# A minibinder for a cupredoxin domain-containing protein from Myxococcia

Target sequence: MTIAQRLGAIALLTLVSACKAQPAQTPAPGPATVTAPANGRVEIRVDDQGYHPSTIRAAAGSSLTLVFRRVDALNCGDKVKFPALNNLERDLPVGQAVEVPVTVPASGALAFTCGMGMYRGSVVVQ

Starting binder sequence: PLALIIAYRPFLRRLRMTYMYYQYVRREYYRGQREKTRDKLRALRRKYRAMRREARAMYREILAALA

In silico complex, binder last:
Amino acid sequence: MTIAQRLGAIALLTLVSACKAQPAQTPAPGPATVTAPANGRVEIRVDDQGYHPSTIRAAAGSSLTLVFRRVDALNCGDKVKFPALNNLERDLPVGQAVEVPVTVPASGALAFTCGMGMYRGSVVVQ
Amino acid sequence: PLALIIAYRPFLRRLRMTYMYYQYVRREYYRGQREKTRDKLRALRRKYRAMRREARAMYREILAALA
């Protein structure tokens, strides 16, 4: 086999895959852990790898608004659940910001997960 | 081929997560959620198969680069 044949075959296979790949590959996810900003609004990107950030540090008793922005379909990210909030559940349509107001617990963490529990996130007391 | 090797493991993780979600939706389909899940199940099957093909192509490319 010549080098040209192997490069040609690789290029054809990658071109077919690239032509079917999503042209809007999202930028690299931000940091896994953030501190809640002063305005209490935390943007959370939801993709096929989970929540970004997945850990939010915040002062005990403070009020946050978690703003979920789902960017990929066909994954567990179609819902977010808060087990400790009586299994509060919100649908996450792709391309829509979904706001979830929460109160940071006095201690420990407030967990959130996707529908089948594959994605994990938490608001932790700093 | 270093870039490809670095991309391969995260891609396999995404493939595994897609498979787990496909199995979950498949179970919901057979539990009687057929109208809600039929189109999603078909789309997930296509997505999973495409990702499997890509993973095999990446692996072959890595092996060729190391030969």

Every structure and outcome described here was predicted by computation, and none was measured in an assay.

## Helix 2, opposite the target's loops

The first design combined Leu44→Lys and Lys47→Phe in the binder's second helix, and it scored far below the starting design. Both original residues had rested against the target's Leu74, and Lys47 had also hydrogen-bonded to its backbone. With the mutations, no reliable binding pose emerged. Lysine brings a charge to a hydrophobic contact, and phenylalanine has no side-chain hydrogen-bond donor, so either could have been responsible. Neither was kept.

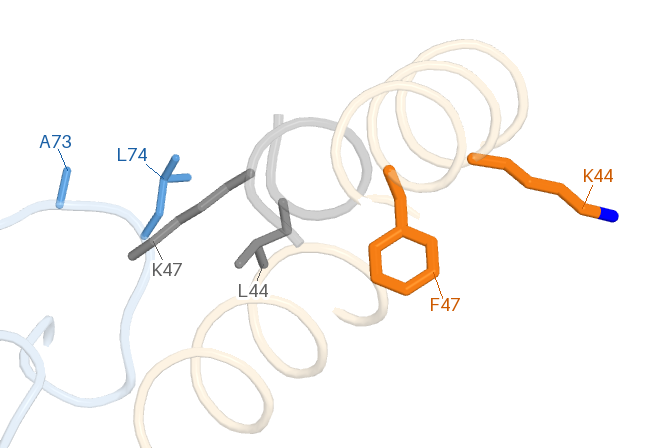
Leu44→Lys and Lys47→Phe, overlaid on the earlier pose near the target's Ala73 and Leu74, with old side chains in gray, new ones in orange and target residues in blue. Here and below, any dashes link polar atoms that lie close in one sampled model; some don't hold up in repeat predictions, and the text doesn't count them.

Met51→Ile, farther along helix 2, was predicted to improve binding. The methionine had made no consistent contact, and the isoleucine only grazed the target's Asp48, but other contacts changed. The binder's Arg13 now lay against the target's Gln49 and hydrogen-bonded to its backbone, while the binder's Tyr21 reached the target's Met118. In exchange, Tyr21 lost its hydrogen bonds to the target's Asn75 backbone and Asp78, and the binder's Lys40 lost its salt bridge to Asp78. The branched side chain may have favored a subtly different seating of the helices. This design became the current lead.

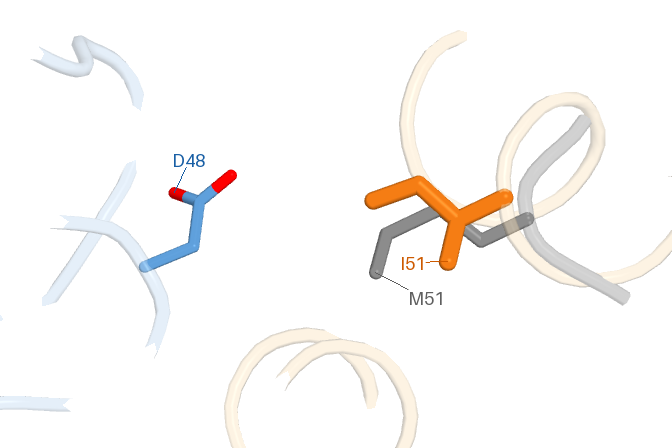
Met51→Ile beside the target's Asp48, with the earlier binder overlaid on the new pose.

## Helix 1, from the N-terminus to the central contacts

Pro10→Asn, early in helix 1, scored level with the current lead and was not kept. Proline had brushed the target's Pro29 and Gln49, and asparagine brushed Pro27 and Gln49 instead. The binder's Arg13 moved its hydrogen bond from the backbone of Gln49 to the side chain, and Tyr21 lost touch with the target's Met118, with no evident net cost.

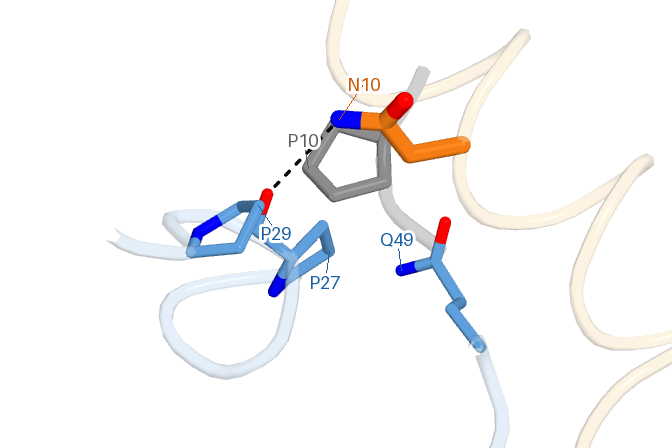
Pro10→Asn with the target's Pro27, Pro29 and Gln49.

Pro10→Ala likewise left predicted binding about where it was, and was set aside. Alanine retained only a faint contact with the target's Gln49. It usually suits a helix better than proline does, but that brought no visible advantage here.

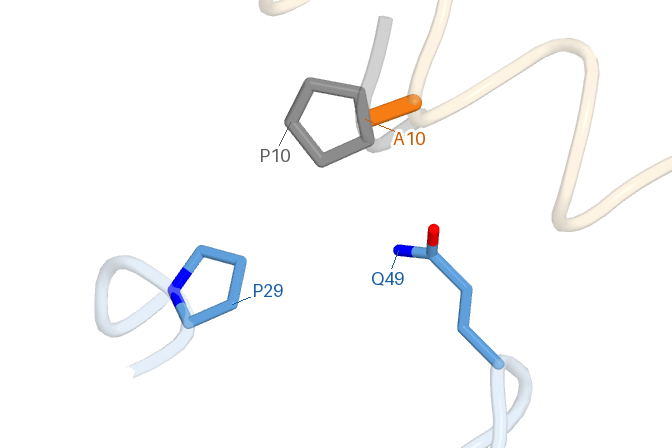
Pro10→Ala near the target's Pro29 and Gln49.

Tyr21→Lys, in the middle of helix 1, was predicted to impair binding severely. The tyrosine had packed against the target's Leu74, Asn75, Cys76, Met116 and Met118, and with lysine the binder had no dependable pose. A broad aromatic ring can cover such a largely nonpolar patch, whereas a thin, charged chain probably covers it poorly and is costly to bury. Tyr21 stayed.

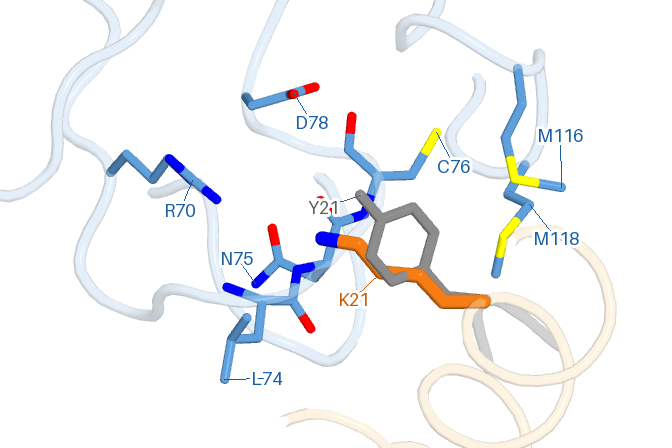
Tyr21→Lys, overlaid on the earlier pose among target residues including Leu74, Asn75, Cys76, Met116 and Met118.

Ala3→Thr, near the binder's N-terminus, made no appreciable difference in silico. Neither side chain engaged the target consistently, so the added hydroxyl had no apparent partner there. The current lead was unchanged.

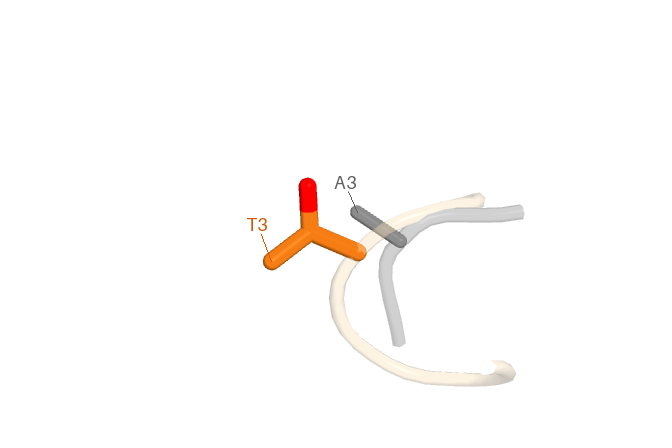
Ala3→Thr, with the earlier binder overlaid on the new pose and no target residue near enough to draw.

The next design paired Tyr24→Leu in helix 1 with Glu54→Asp in helix 2, and it scored on a par with the current lead. Leucine preserved the tyrosine's contact with the target's Met116 and also reached Met118, while the binder's Tyr21 recovered its hydrogen bond to the Asn75 backbone. Position 54 stayed clear of the target. In this setting an aliphatic side chain seemed an adequate partner for the methionines, but neither mutation was carried forward.

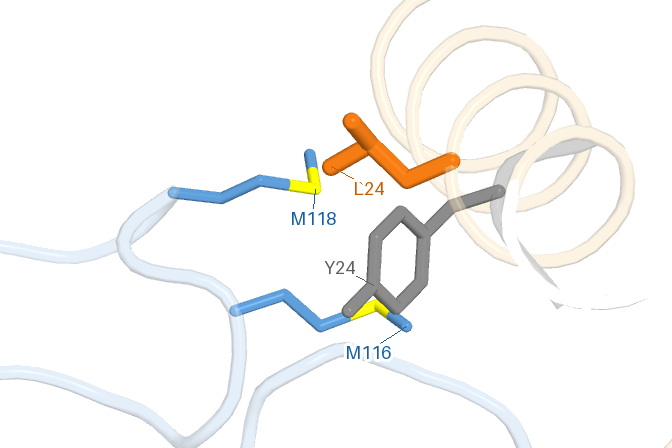
Tyr24→Leu against the target's Met116 and Met118.

Met17→Arg in helix 1, together with the reversal Ile51→Met, underperformed the current lead in silico. Met17 had lain against the target's Met118 and Tyr119, and arginine held on to Met118 alone. Position 51 lost its light touch on Asp48. The binder's Tyr21 and Lys40 regained their original polar contacts, while Arg13 left Gln49 and Tyr21 left Met118. Undoing a favorable mutation could explain the drop by itself, so the cost of a charge at position 17 remained uncertain. Both mutations were dropped.

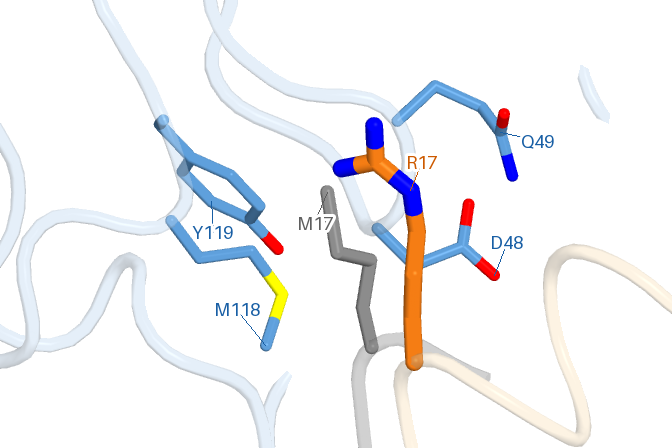
Met17→Arg with the target's Asp48, Gln49, Met118 and Tyr119.

## Helix 1 along the target's Asp48 and Gln49

Pro10→Arg with Phe11→Asn scored about the same as the current lead and was not adopted. The arginine settled against the target's Pro29, which proline had only skimmed, and the binder's pose shifted. Position 11 made no lasting contact as either residue. A long side chain could evidently reach more of this loop without a predicted benefit.

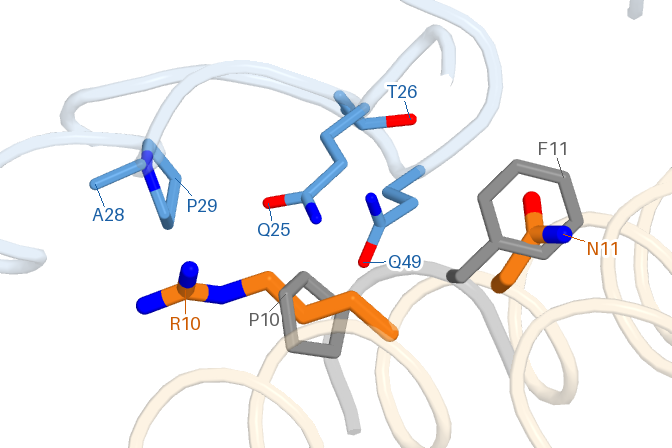
Pro10→Arg and Phe11→Asn near the target's Gln25, Thr26, Ala28, Pro29 and Gln49.

With Pro10→Leu, predicted binding again held steady, and the current lead remained. Leucine packed against the target's Gln49 and hydrogen-bonded to it through its own backbone, but the binder's Tyr21 lost contact with Met118. Position 10 had now accepted small, polar, charged and hydrophobic replacements, which suggested that its side chain mattered little.

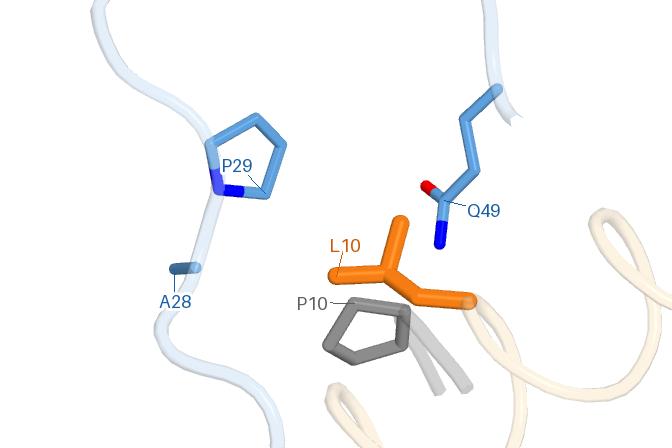
Pro10→Leu beside the target's Ala28, Pro29 and Gln49.

Leu4→Met and Arg13→Val, both in helix 1, together matched the current lead in silico and were not retained. Position 4 gave up a marginal contact with the target's Ala21. Valine still leaned on Gln49, although it could not make arginine's hydrogen bond to that residue's backbone. The bond therefore appeared dispensable.

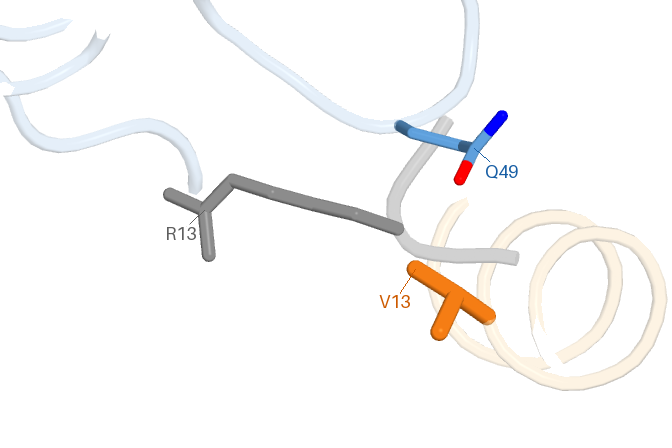
Arg13→Val against the target's Gln49.

Arg13→Ser, combined with Met58→Phe in helix 2, also scored alongside the current lead without replacing it. Serine touched the target's Gln49 and hydrogen-bonded to it, in place of arginine's bond to the backbone. The binder's Tyr21 lost Met118, and position 58 remained off the interface. Position 13 seemed to need neither length nor positive charge.

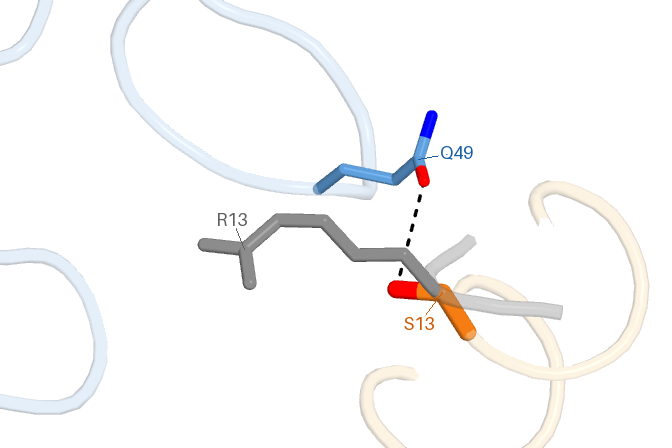
Arg13→Ser next to the target's Gln49.

Phe11→His with Met17→Phe, both in helix 1, outperformed the current lead in silico. Position 11 still had no stable contact with the target. Phe17 kept the methionine's packing against the target's Met118 and Tyr119 and extended it to Gln49. A flat, rigid ring suits sulfur-containing and aromatic neighbors, which made Phe17 the likelier source of the gain, although it was not tested alone. Both mutations went into the new lead.

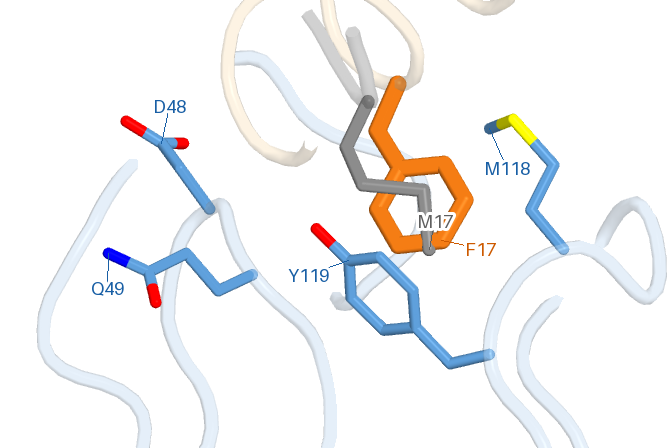
Met17→Phe among the target's Asp48, Gln49, Met118 and Tyr119.

The following design carried Arg13→Ile, Arg14→Ala, Tyr24→His and Arg31→Gly, all in helix 1, and was predicted to improve binding. Isoleucine took over the packing against the target's Gln49. Arg14 had formed a salt bridge with the target's Asp48; alanine gave that up but sat against both Asp48 and Gln49, and the backbone of the binder's Pro10 gained a hydrogen bond to Gln49. Histidine maintained the contact with Met116, and position 31 had no steady contact before or after. Shorter side chains may have let the helix fit the loop more snugly, but no single mutation could be credited. The whole set passed into the current lead.

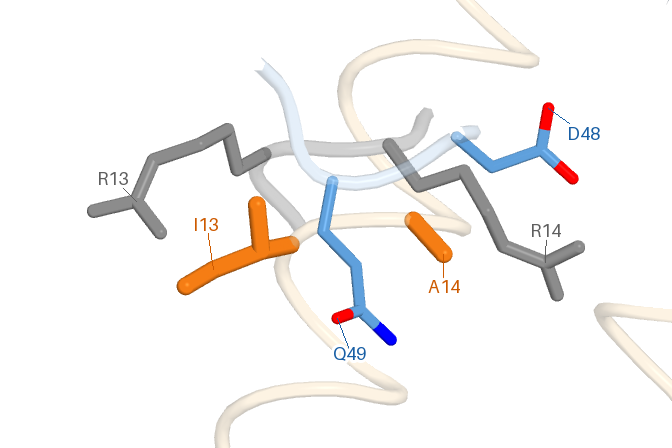
Arg13→Ile and Arg14→Ala facing the target's Asp48 and Gln49.

## Around the target's Leu74 and Met116

Lys47→Ser, alone in helix 2, scored far below the current lead and was discarded. In that lead, Lys47 formed a salt bridge with the target's Asp48, hydrogen-bonded to the backbone of Ala73 and Leu74, and packed against Leu74. Serine managed only a glancing contact with Leu74. The pose moved, the binder's Ala43 came against Leu74, and Pro10 lost its hydrogen bond to Gln49. Lysine apparently supplied both a nonpolar stem for the leucine and a charged tip that linked neighboring loops, and serine was too short for either role.

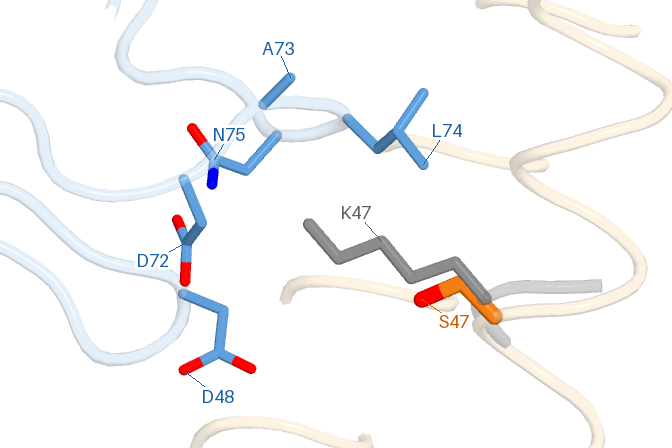
Lys47→Ser with the target's Asp48, Asp72, Ala73, Leu74 and Asn75.

Thr18→Asn with His24→Val, both in helix 1, underperformed by a wide margin in silico, and neither was kept. Thr18 had only skirted the target's Asp48, and His24 had rested on Met116. The variant could not be placed on the target with confidence. Valine may have been too short to reach Met116, given that tyrosine, histidine and leucine had all done so. Asparagine, which tends to weaken helices, could also have contributed.

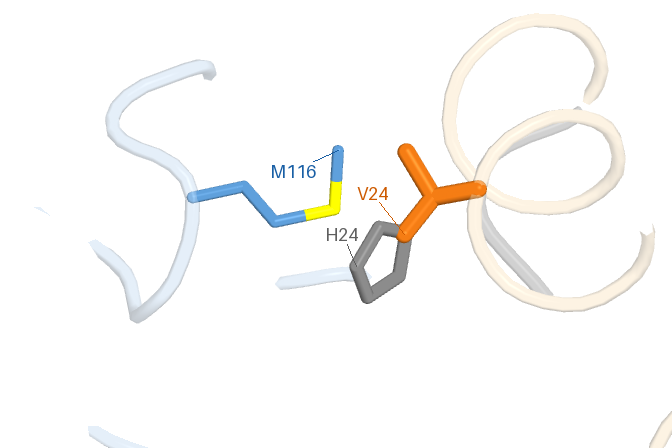
His24→Val, overlaid on the earlier pose beside the target's Met116.

Ile13→Leu and His24→Leu in helix 1, joined by Leu44→Phe and Met58→Gln in helix 2, were predicted to impair binding greatly. Ile13, His24 and Leu44 had contacted the target's Gln49, Met116 and Leu74, respectively, while Met58 lay outside the interface. The variant yielded no trustworthy pose. Earlier designs had tolerated leucine at position 24 and changes at 13 and 58, so suspicion fell on Phe44, whose ring may have crowded Leu74. That remained an inference, and none of these mutations was retained.

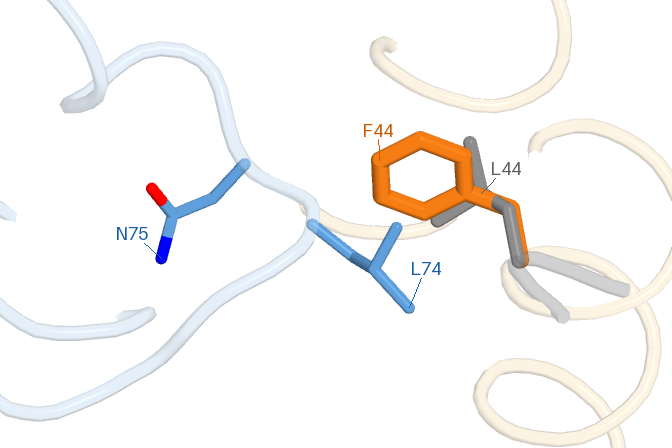
Leu44→Phe, overlaid on the earlier pose near the target's Leu74 and Asn75.

## The interface as a whole

The best design carried Phe11→His, Arg13→Ile, Arg14→Ala, Met17→Phe, Tyr24→His, Arg31→Gly and Met51→Ile. It scored far above the starting design, and its interface was modelled with confidence.

Final binder sequence: PLALIIAYRPHLIALRFTYMYYQHVRREYYGGQREKTRDKLRALRRKYRAIRREARAMYREILAALA

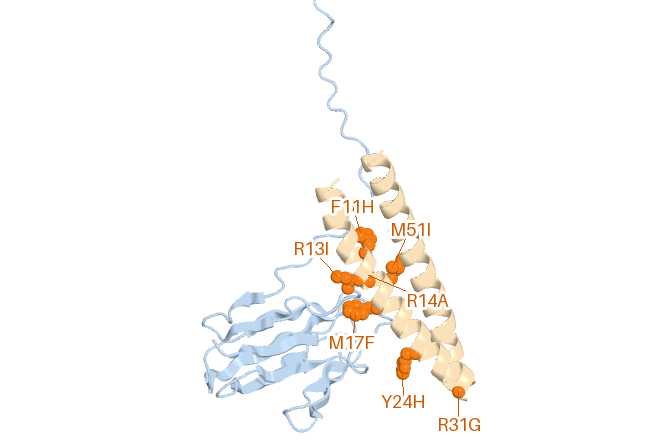
The whole final complex, with the target in pale blue, the binder in pale orange and the side chains that differ from the start as orange spheres.

The predictions favored a binder that covered the target's nonpolar loop residues and tied them to its Asp48 and Gln49. The clearest preferences were at binder positions 21 and 47: tyrosine spread across the target's Leu74, Asn75, Cys76, Met116 and Met118, and lysine reaching Asp48 and the backbone of Ala73 and Leu74. Lysine at 21 and serine at 47 were each heavily penalized on their own.

Around that core, the favored binder had phenylalanine at 17 against the target's Gln49, Met118 and Tyr119, methionine at 20 against Met118, histidine at 24 against Met116, and leucine at 44 against Leu74. Isoleucine was preferred to methionine at 51. Isoleucine at 13 and alanine at 14 were accommodated along the Asp48–Gln49 loop without the original arginines' polar contacts, and position 10 was permissive.

The predictions also argued for caution with arginine at 17, valine at 24, and lysine or phenylalanine at 44, although each was seen only alongside other mutations. Overall, they favored close packing by helix 1 and a well-placed lysine on helix 2 over keeping every salt bridge.